# Designing a minibinder against a phage tail tube protein

The target was a phage tail tube protein from Xanthobacter autotrophicus.

Target sequence: MAKPTTFRGTSLLIKLGDGATPTEAFDFPCGLTTNGLNRSGETNDVTVPDCDDPDAPAWTEREVSTMSWEASGSGILAAESVEVWDDWFSSGIAKNVQVDVGSVGTGRRYTGRALLTSYNITGERGQKVTVEVTISGDGELVAADLT

Starting binder sequence: SKVTINMTRKGNLIKIEIKDEDPKKPTETITIYIYKDGAIKIEENGKLLKELPPEPNVIWEIKPSPKPLPPVITLDEIIFDKDGLPLTLKRLSN

None of these binders was made or assayed, so every structure and binding effect described here is a computed prediction.

## Design 1: p.Pro64Val

Substituting valine for Pro64, in the binder's sixth strand, improved predicted binding. Both residues packed against target Ile121, but valine added a backbone hydrogen bond to target Asp86. Proline lacks an amide hydrogen and fits poorly in strands, which may explain the gain. Binder Thr4 and Asn6 lost their contacts with target Thr122 and Asn120, respectively. This design became the template, the best so far and the basis for further substitutions.

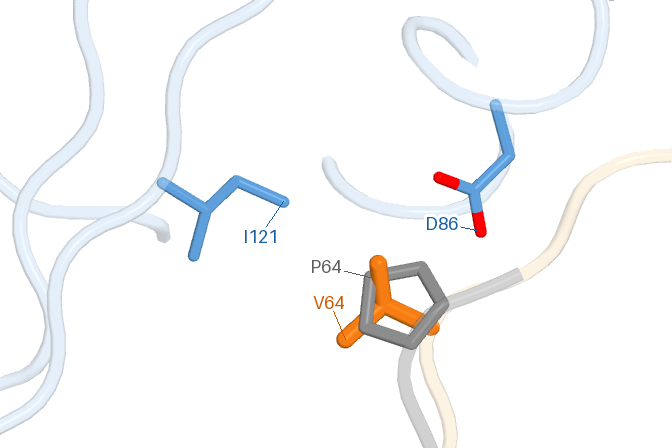
Close-up of p.Pro64Val with target Asp86 and Ile121, showing the old side chain in gray, the new one in orange and target residues in blue. Here and below, any dashes link polar atoms that lie close in one sampled model; the text counts only contacts that most of the models share.

## Design 2: p.Trp60Lys

Predicted binding was reduced by p.Trp60Lys. Tryptophan, also in the sixth strand, had only grazed target Ser90, and lysine made no lasting contact. Binder Lys63 stopped packing against target Asp86, although Thr4 regained its hydrogen bond. With so little direct contact to lose, the large aromatic ring may have mattered mainly for supporting the binder's fold.

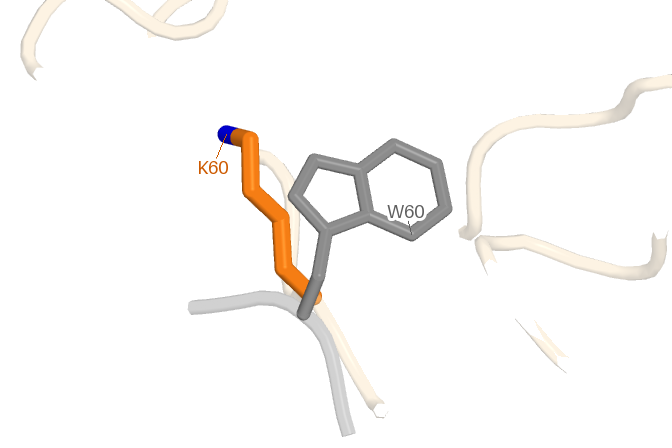
Close-up of p.Trp60Lys, with no target residue near enough to be drawn.

## Design 3: p.Ile62Gly/p.Val64Phe

Together, these sixth-strand substitutions reduced predicted binding. Gly62 kept the backbone hydrogen bond to target Ser90 but lost isoleucine's packing against target Phe89. Phe64 reached target Leu77 as well as Ile121, but gave up the hydrogen bond to Asp86. Binder Met7 also lost contact with Ile121. Either stripping a hydrophobic side chain or introducing a bulky ring could have been responsible.

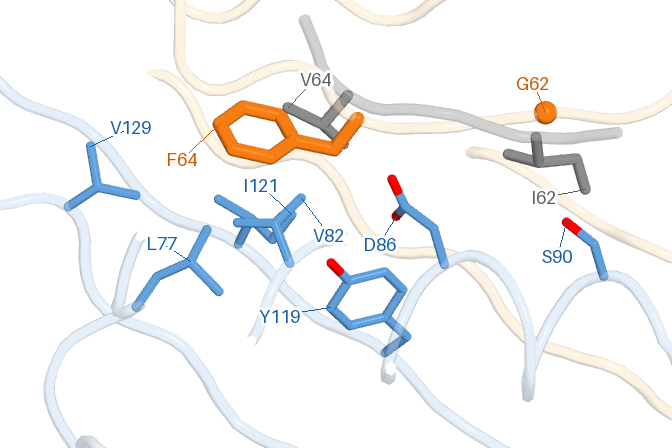
Close-up of p.Ile62Gly/p.Val64Phe with target Leu77, Val82, Asp86, Ser90, Tyr119, Ile121 and Val129.

## Design 4: p.Thr4Ile/p.Ile5Val

This pair reduced predicted binding. Both positions lay in the binder's first strand, which paired with the target strand running from Thr117 to Gly123. Ile4, like threonine, only brushed the target, and Val5 preserved the backbone pairing with target Ile121. Binder Asn6 and Met7 gained contacts with target Asn120, while Lys2 lost its packing against target Glu124. These mixed changes offered no clear explanation.

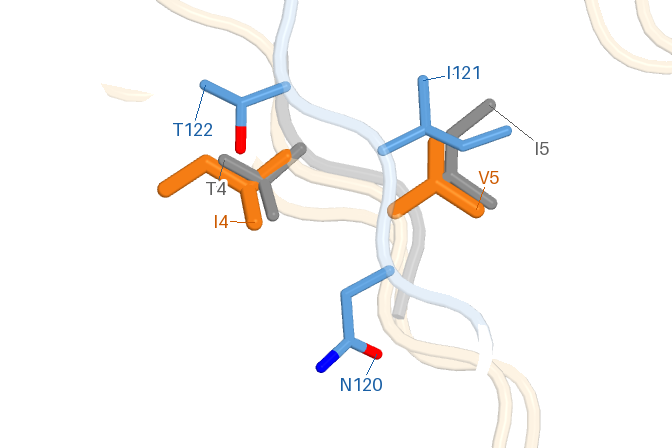
Close-up of p.Thr4Ile/p.Ile5Val with target Asn120, Ile121 and Thr122.

## Design 5: p.Met7Tyr/p.Ile62Ser

Predicted binding was greatly reduced with these two substitutions. Met7, in the first strand, had packed against target Phe89, Tyr119 and Ile121. Tyrosine kept the backbone pairing with Tyr119 and the aromatic contacts, but lost Ile121. Ser62 lost both the packing on Phe89 and the hydrogen bond to target Ser90. A rigid ring and a small polar side chain probably covered this hydrophobic patch less well, though their effects could not be separated.

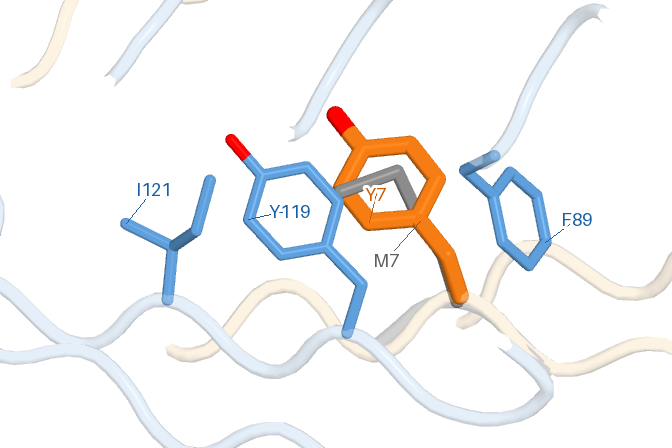
Close-up of p.Met7Tyr with target Phe89, Tyr119 and Ile121.

## Design 6: p.Leu52Phe/p.Val64Leu

The combination improved predicted binding and became the template. Position 52, in the fifth strand, had no stable target contact before or after. Leu64 retained valine's hydrogen bond to target Asp86 and its packing against Ile121, and binder Glu61 no longer sat close to the like-charged target Asp87. The longer leucine may have filled the hydrophobic surface better, but this design alone could not assign the credit.

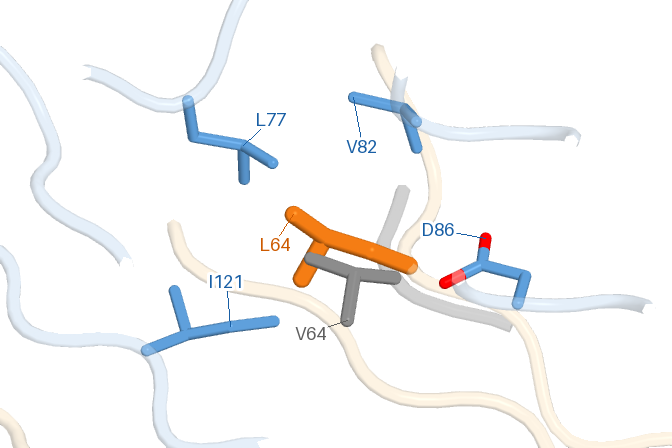
Close-up of p.Val64Leu with target Leu77, Val82, Asp86 and Ile121.

## Design 7: p.Val3Phe/p.Leu85Asn

A large reduction in predicted binding followed these substitutions. Phe3 maintained the first strand's backbone pairing with target Gly123. Leu85, in the ninth strand, had lightly touched target Thr122, Gly123 and Val129, whereas asparagine made no persistent contact. So small a contact loss hardly accounted for the result. Crowding by the ring, or a polar amide in a hydrophobic site, may have disturbed the binder's packing.

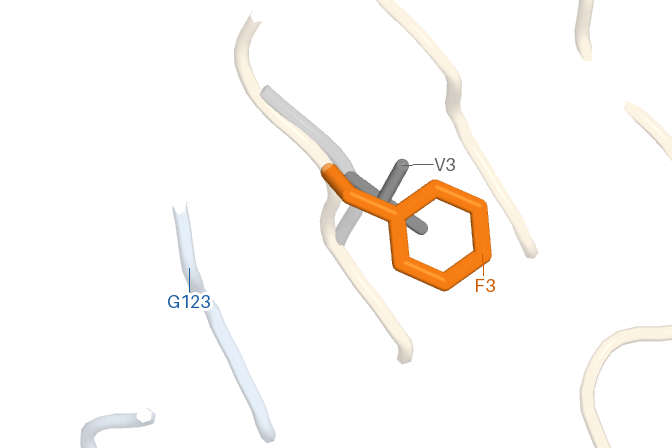
Close-up of p.Val3Phe with target Gly123.

## Design 8: p.Leu75Pro

Proline in place of Leu75 improved predicted binding, and this design became the template. Neither residue at this loop position made a stable target contact. In the first strand, however, Asn6 now packed against target Asn120, and Met7 formed a backbone hydrogen bond to it. Proline may have stiffened the loop and helped indirectly. The same Asn120 contacts had appeared in design 4, so they did not guarantee a gain.

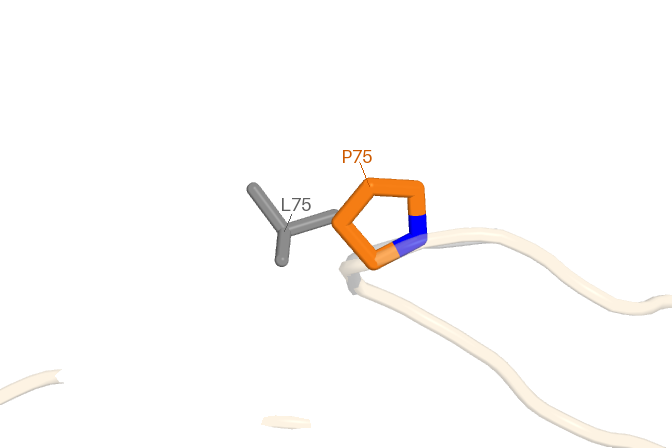
Close-up of p.Leu75Pro, with no target residue within drawing range.

## Design 9: p.Leu64Val

Returning position 64 to valine reduced predicted binding. In the current template, Leu64 packed against target Val82 and Ile121. Valine kept Ile121 and the hydrogen bond to Asp86, but no longer reached Val82. This single substitution isolated leucine's advantage and suggested that its extra length let it bridge the target's helix and strand.

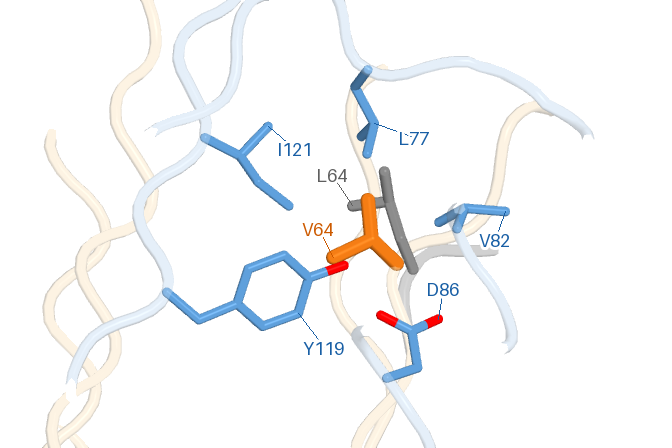
Close-up of p.Leu64Val with target Leu77, Val82, Asp86, Tyr119 and Ile121.

## Design 10: p.Pro66Phe

With p.Pro66Phe, predicted binding was essentially unchanged, and the template was kept. Proline, in the loop after the sixth strand, had made no lasting target contact, while phenylalanine packed against target Leu77 and Val82. Meanwhile, binder Met7 lost target Ile121, and Lys63 lost its packing against target Asp86. The new hydrophobic contacts may have been offset by these losses.

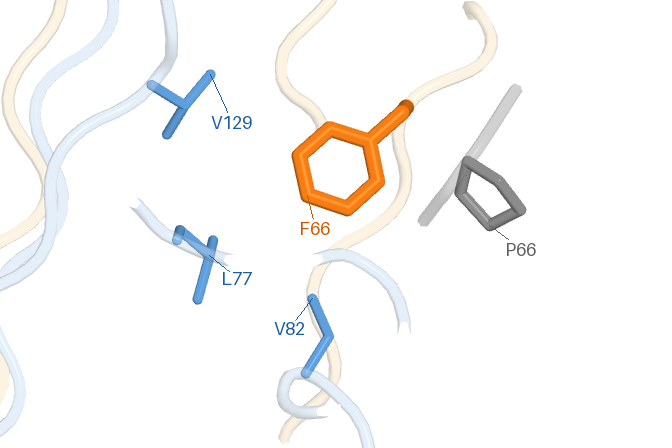
Close-up of p.Pro66Phe with target Leu77, Val82 and Val129.

## Design 11: p.Lys36Asp/p.Leu64Val

Predicted binding was reduced for this pair. The charge reversal at position 36 occurred in a loop that did not engage the target in either form. Val64 again fell short of target Val82, and binder Met7 lost its contacts with target Asn120 and Ile121. Because p.Leu64Val had been unfavorable by itself, the outcome said little about Asp36.

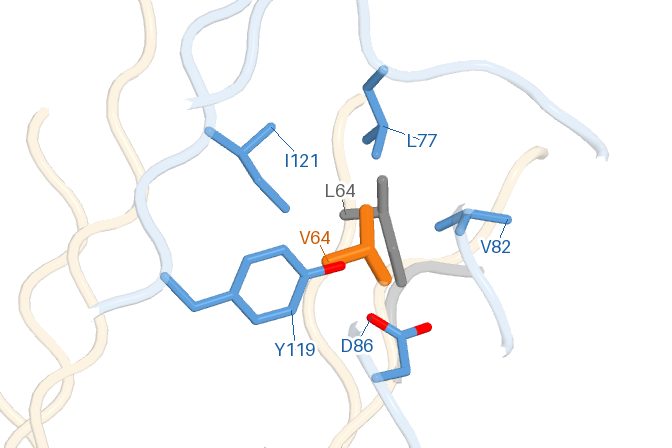
Close-up of p.Leu64Val with target Leu77, Val82, Asp86, Tyr119 and Ile121.

## Design 12: p.Thr8Ser/p.Leu85Val

Shortening these two side chains reduced predicted binding. Thr8, in the first strand, had packed against target Ser118, but serine, lacking the methyl group, only skimmed it. Val85 lost leucine's light contacts with target Thr122, Gly123 and Val129, and binder Met7 lost target Ile121. Looser packing was a plausible cause, at either position or both.

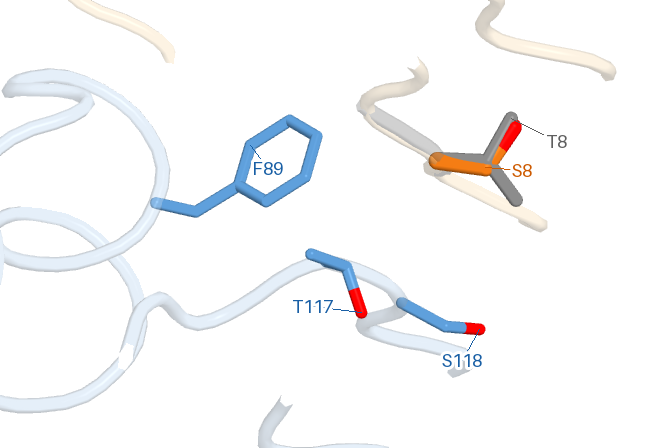
Close-up of p.Thr8Ser with target Phe89, Thr117 and Ser118.

## Design 13: p.Trp60Lys

On the newer template, p.Trp60Lys again reduced predicted binding. This time lysine grazed target Ser90 just as tryptophan had, while binder Met7 lost its hydrogen bond to target Asn120. A penalty in two backgrounds, with different contacts lost in each, supported the inference that Trp60 played a structural role.

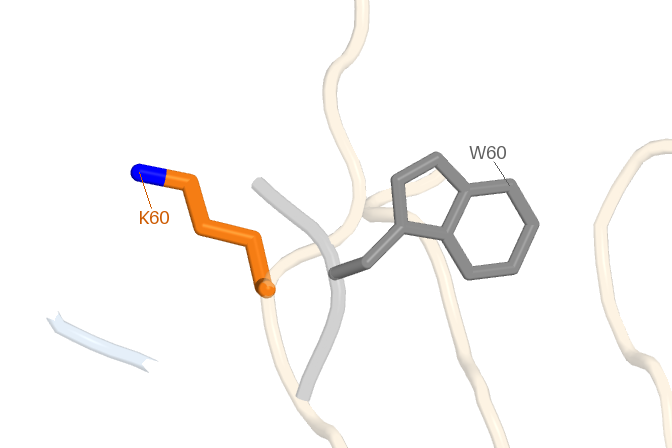
Close-up of p.Trp60Lys, with no target residue close enough to appear.

## Design 14: p.Ile30Leu/p.Trp60Lys

Predicted binding was greatly reduced when these substitutions were combined. Position 30, in the third strand, had no stable target contact with either side chain, and the interface changed as it had with Lys60 alone. The larger penalty therefore pointed to an added cost from Leu30 in this background. The contacts did not explain it, but leucine branches differently and favors strands less than isoleucine does.

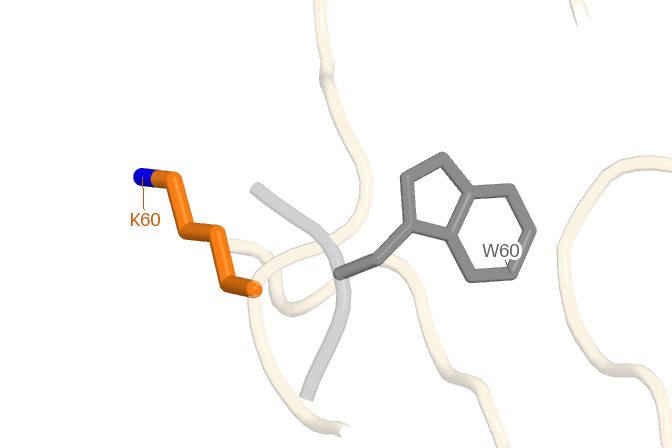
Close-up of p.Trp60Lys, with no target residue near enough to be shown.

## Design 15: p.Ile5Tyr

Tyrosine at position 5 greatly reduced predicted binding. The backbone pairing with target Ile121 survived, and binder Thr4 gained a hydrogen bond to target Thr122, but binder Glu21 came close to the like-charged target Glu124. That repulsion may have contributed, and the bulky ring may have fitted poorly where isoleucine had sat. Intact strand pairing was evidently not sufficient.

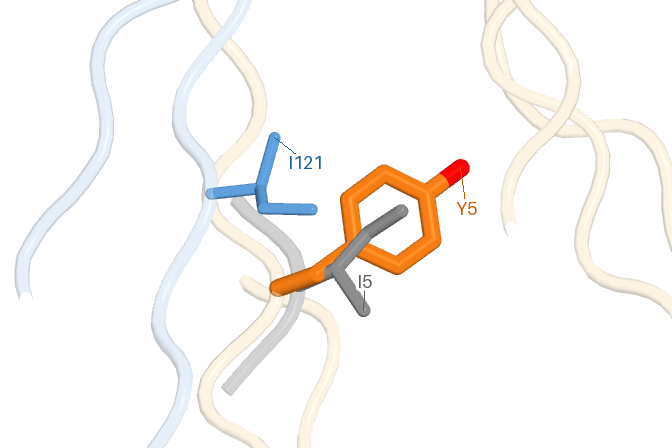
Close-up of p.Ile5Tyr with target Ile121.

## Design 16: p.Pro66Phe/p.Leu69Lys

These loop substitutions left predicted binding about unchanged, so the template stayed. Unlike proline, Phe66 packed against target Leu77, Val82 and Val129, while position 69 made no lasting contact as leucine or lysine. Binder Met7 again lost target Ile121. As in design 10, extra hydrophobic contact at the edge of the site brought no net benefit.

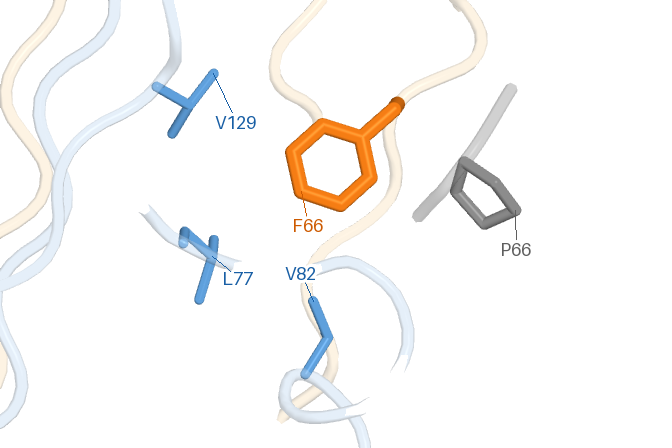
Close-up of p.Pro66Phe with target Leu77, Val82 and Val129.

## Design 17: p.Asp83Tyr

Replacing binder Asp83 with tyrosine reduced predicted binding. From its loop, the aspartate had formed a salt bridge with target Arg125. The uncharged tyrosine made no stable target contact, so losing that charge pair was the likely cause.

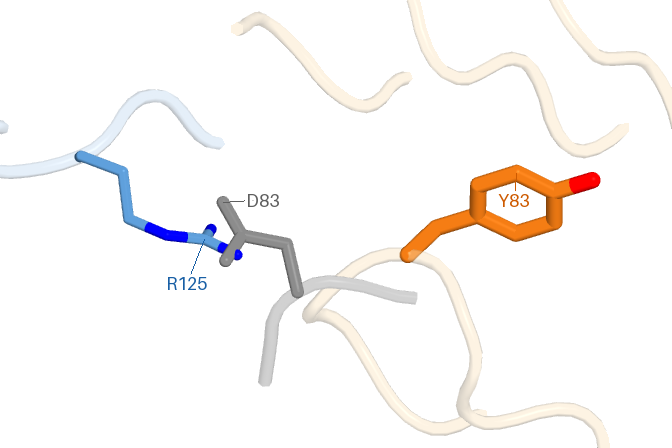
Close-up of p.Asp83Tyr with target Arg125.

## The best design

Design 8 was the best overall, carrying p.Leu52Phe/p.Pro64Leu/p.Leu75Pro relative to the start. Its predicted binding was greatly improved, and its interface was modelled with confidence.

Final binder sequence: SKVTINMTRKGNLIKIEIKDEDPKKPTETITIYIYKDGAIKIEENGKLLKEFPPEPNVIWEIKLSPKPLPPVITPDEIIFDKDGLPLTLKRLSN

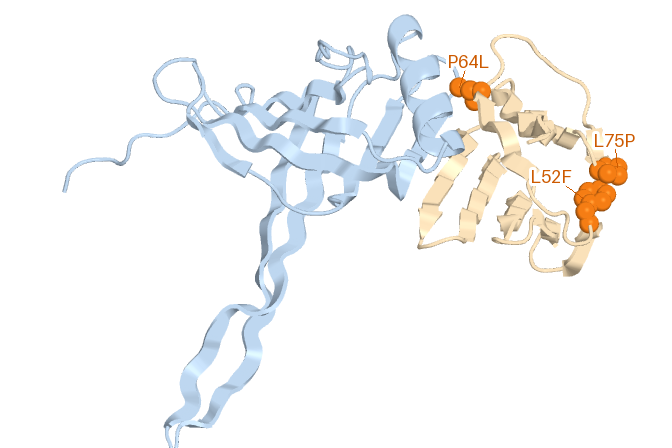
The whole final complex, with the target in pale blue, the binder in pale orange and side chains that differ from the start as orange spheres.

## What the predictions favored

The predictions favored a binder whose first strand paired with the target, through the backbones of Ser1, Val3, Ile5, Met7 and Arg9 with target Arg125, Gly123, Ile121, Tyr119 and Thr117, respectively. Arg9 also hydrogen-bonded to the backbone of target Phe89 and Ser90.

Beside this pairing, the preferred side chains were nonaromatic and hydrophobic: binder Met7, Ile14 and Ile62 against target Phe89, and Leu64 spanning target Val82 and Ile121. At position 64, leucine was favored over valine, and valine over proline. Complementary charges flanked this patch, with binder Asp83 facing target Arg125 and binder Lys63 facing target Asp87, although only the former was probed by substitution. Trp60 and Pro75 were favored despite little or no target contact.

The predictions argued against tyrosine at binder positions 5 and 83 and lysine at 60. Designs with aromatic rings at 3 or 7, or smaller side chains at 8, 62 or 85, also fared worse, but always alongside another substitution. Reaching target Leu77 with a phenylalanine at position 66 gave no predicted advantage.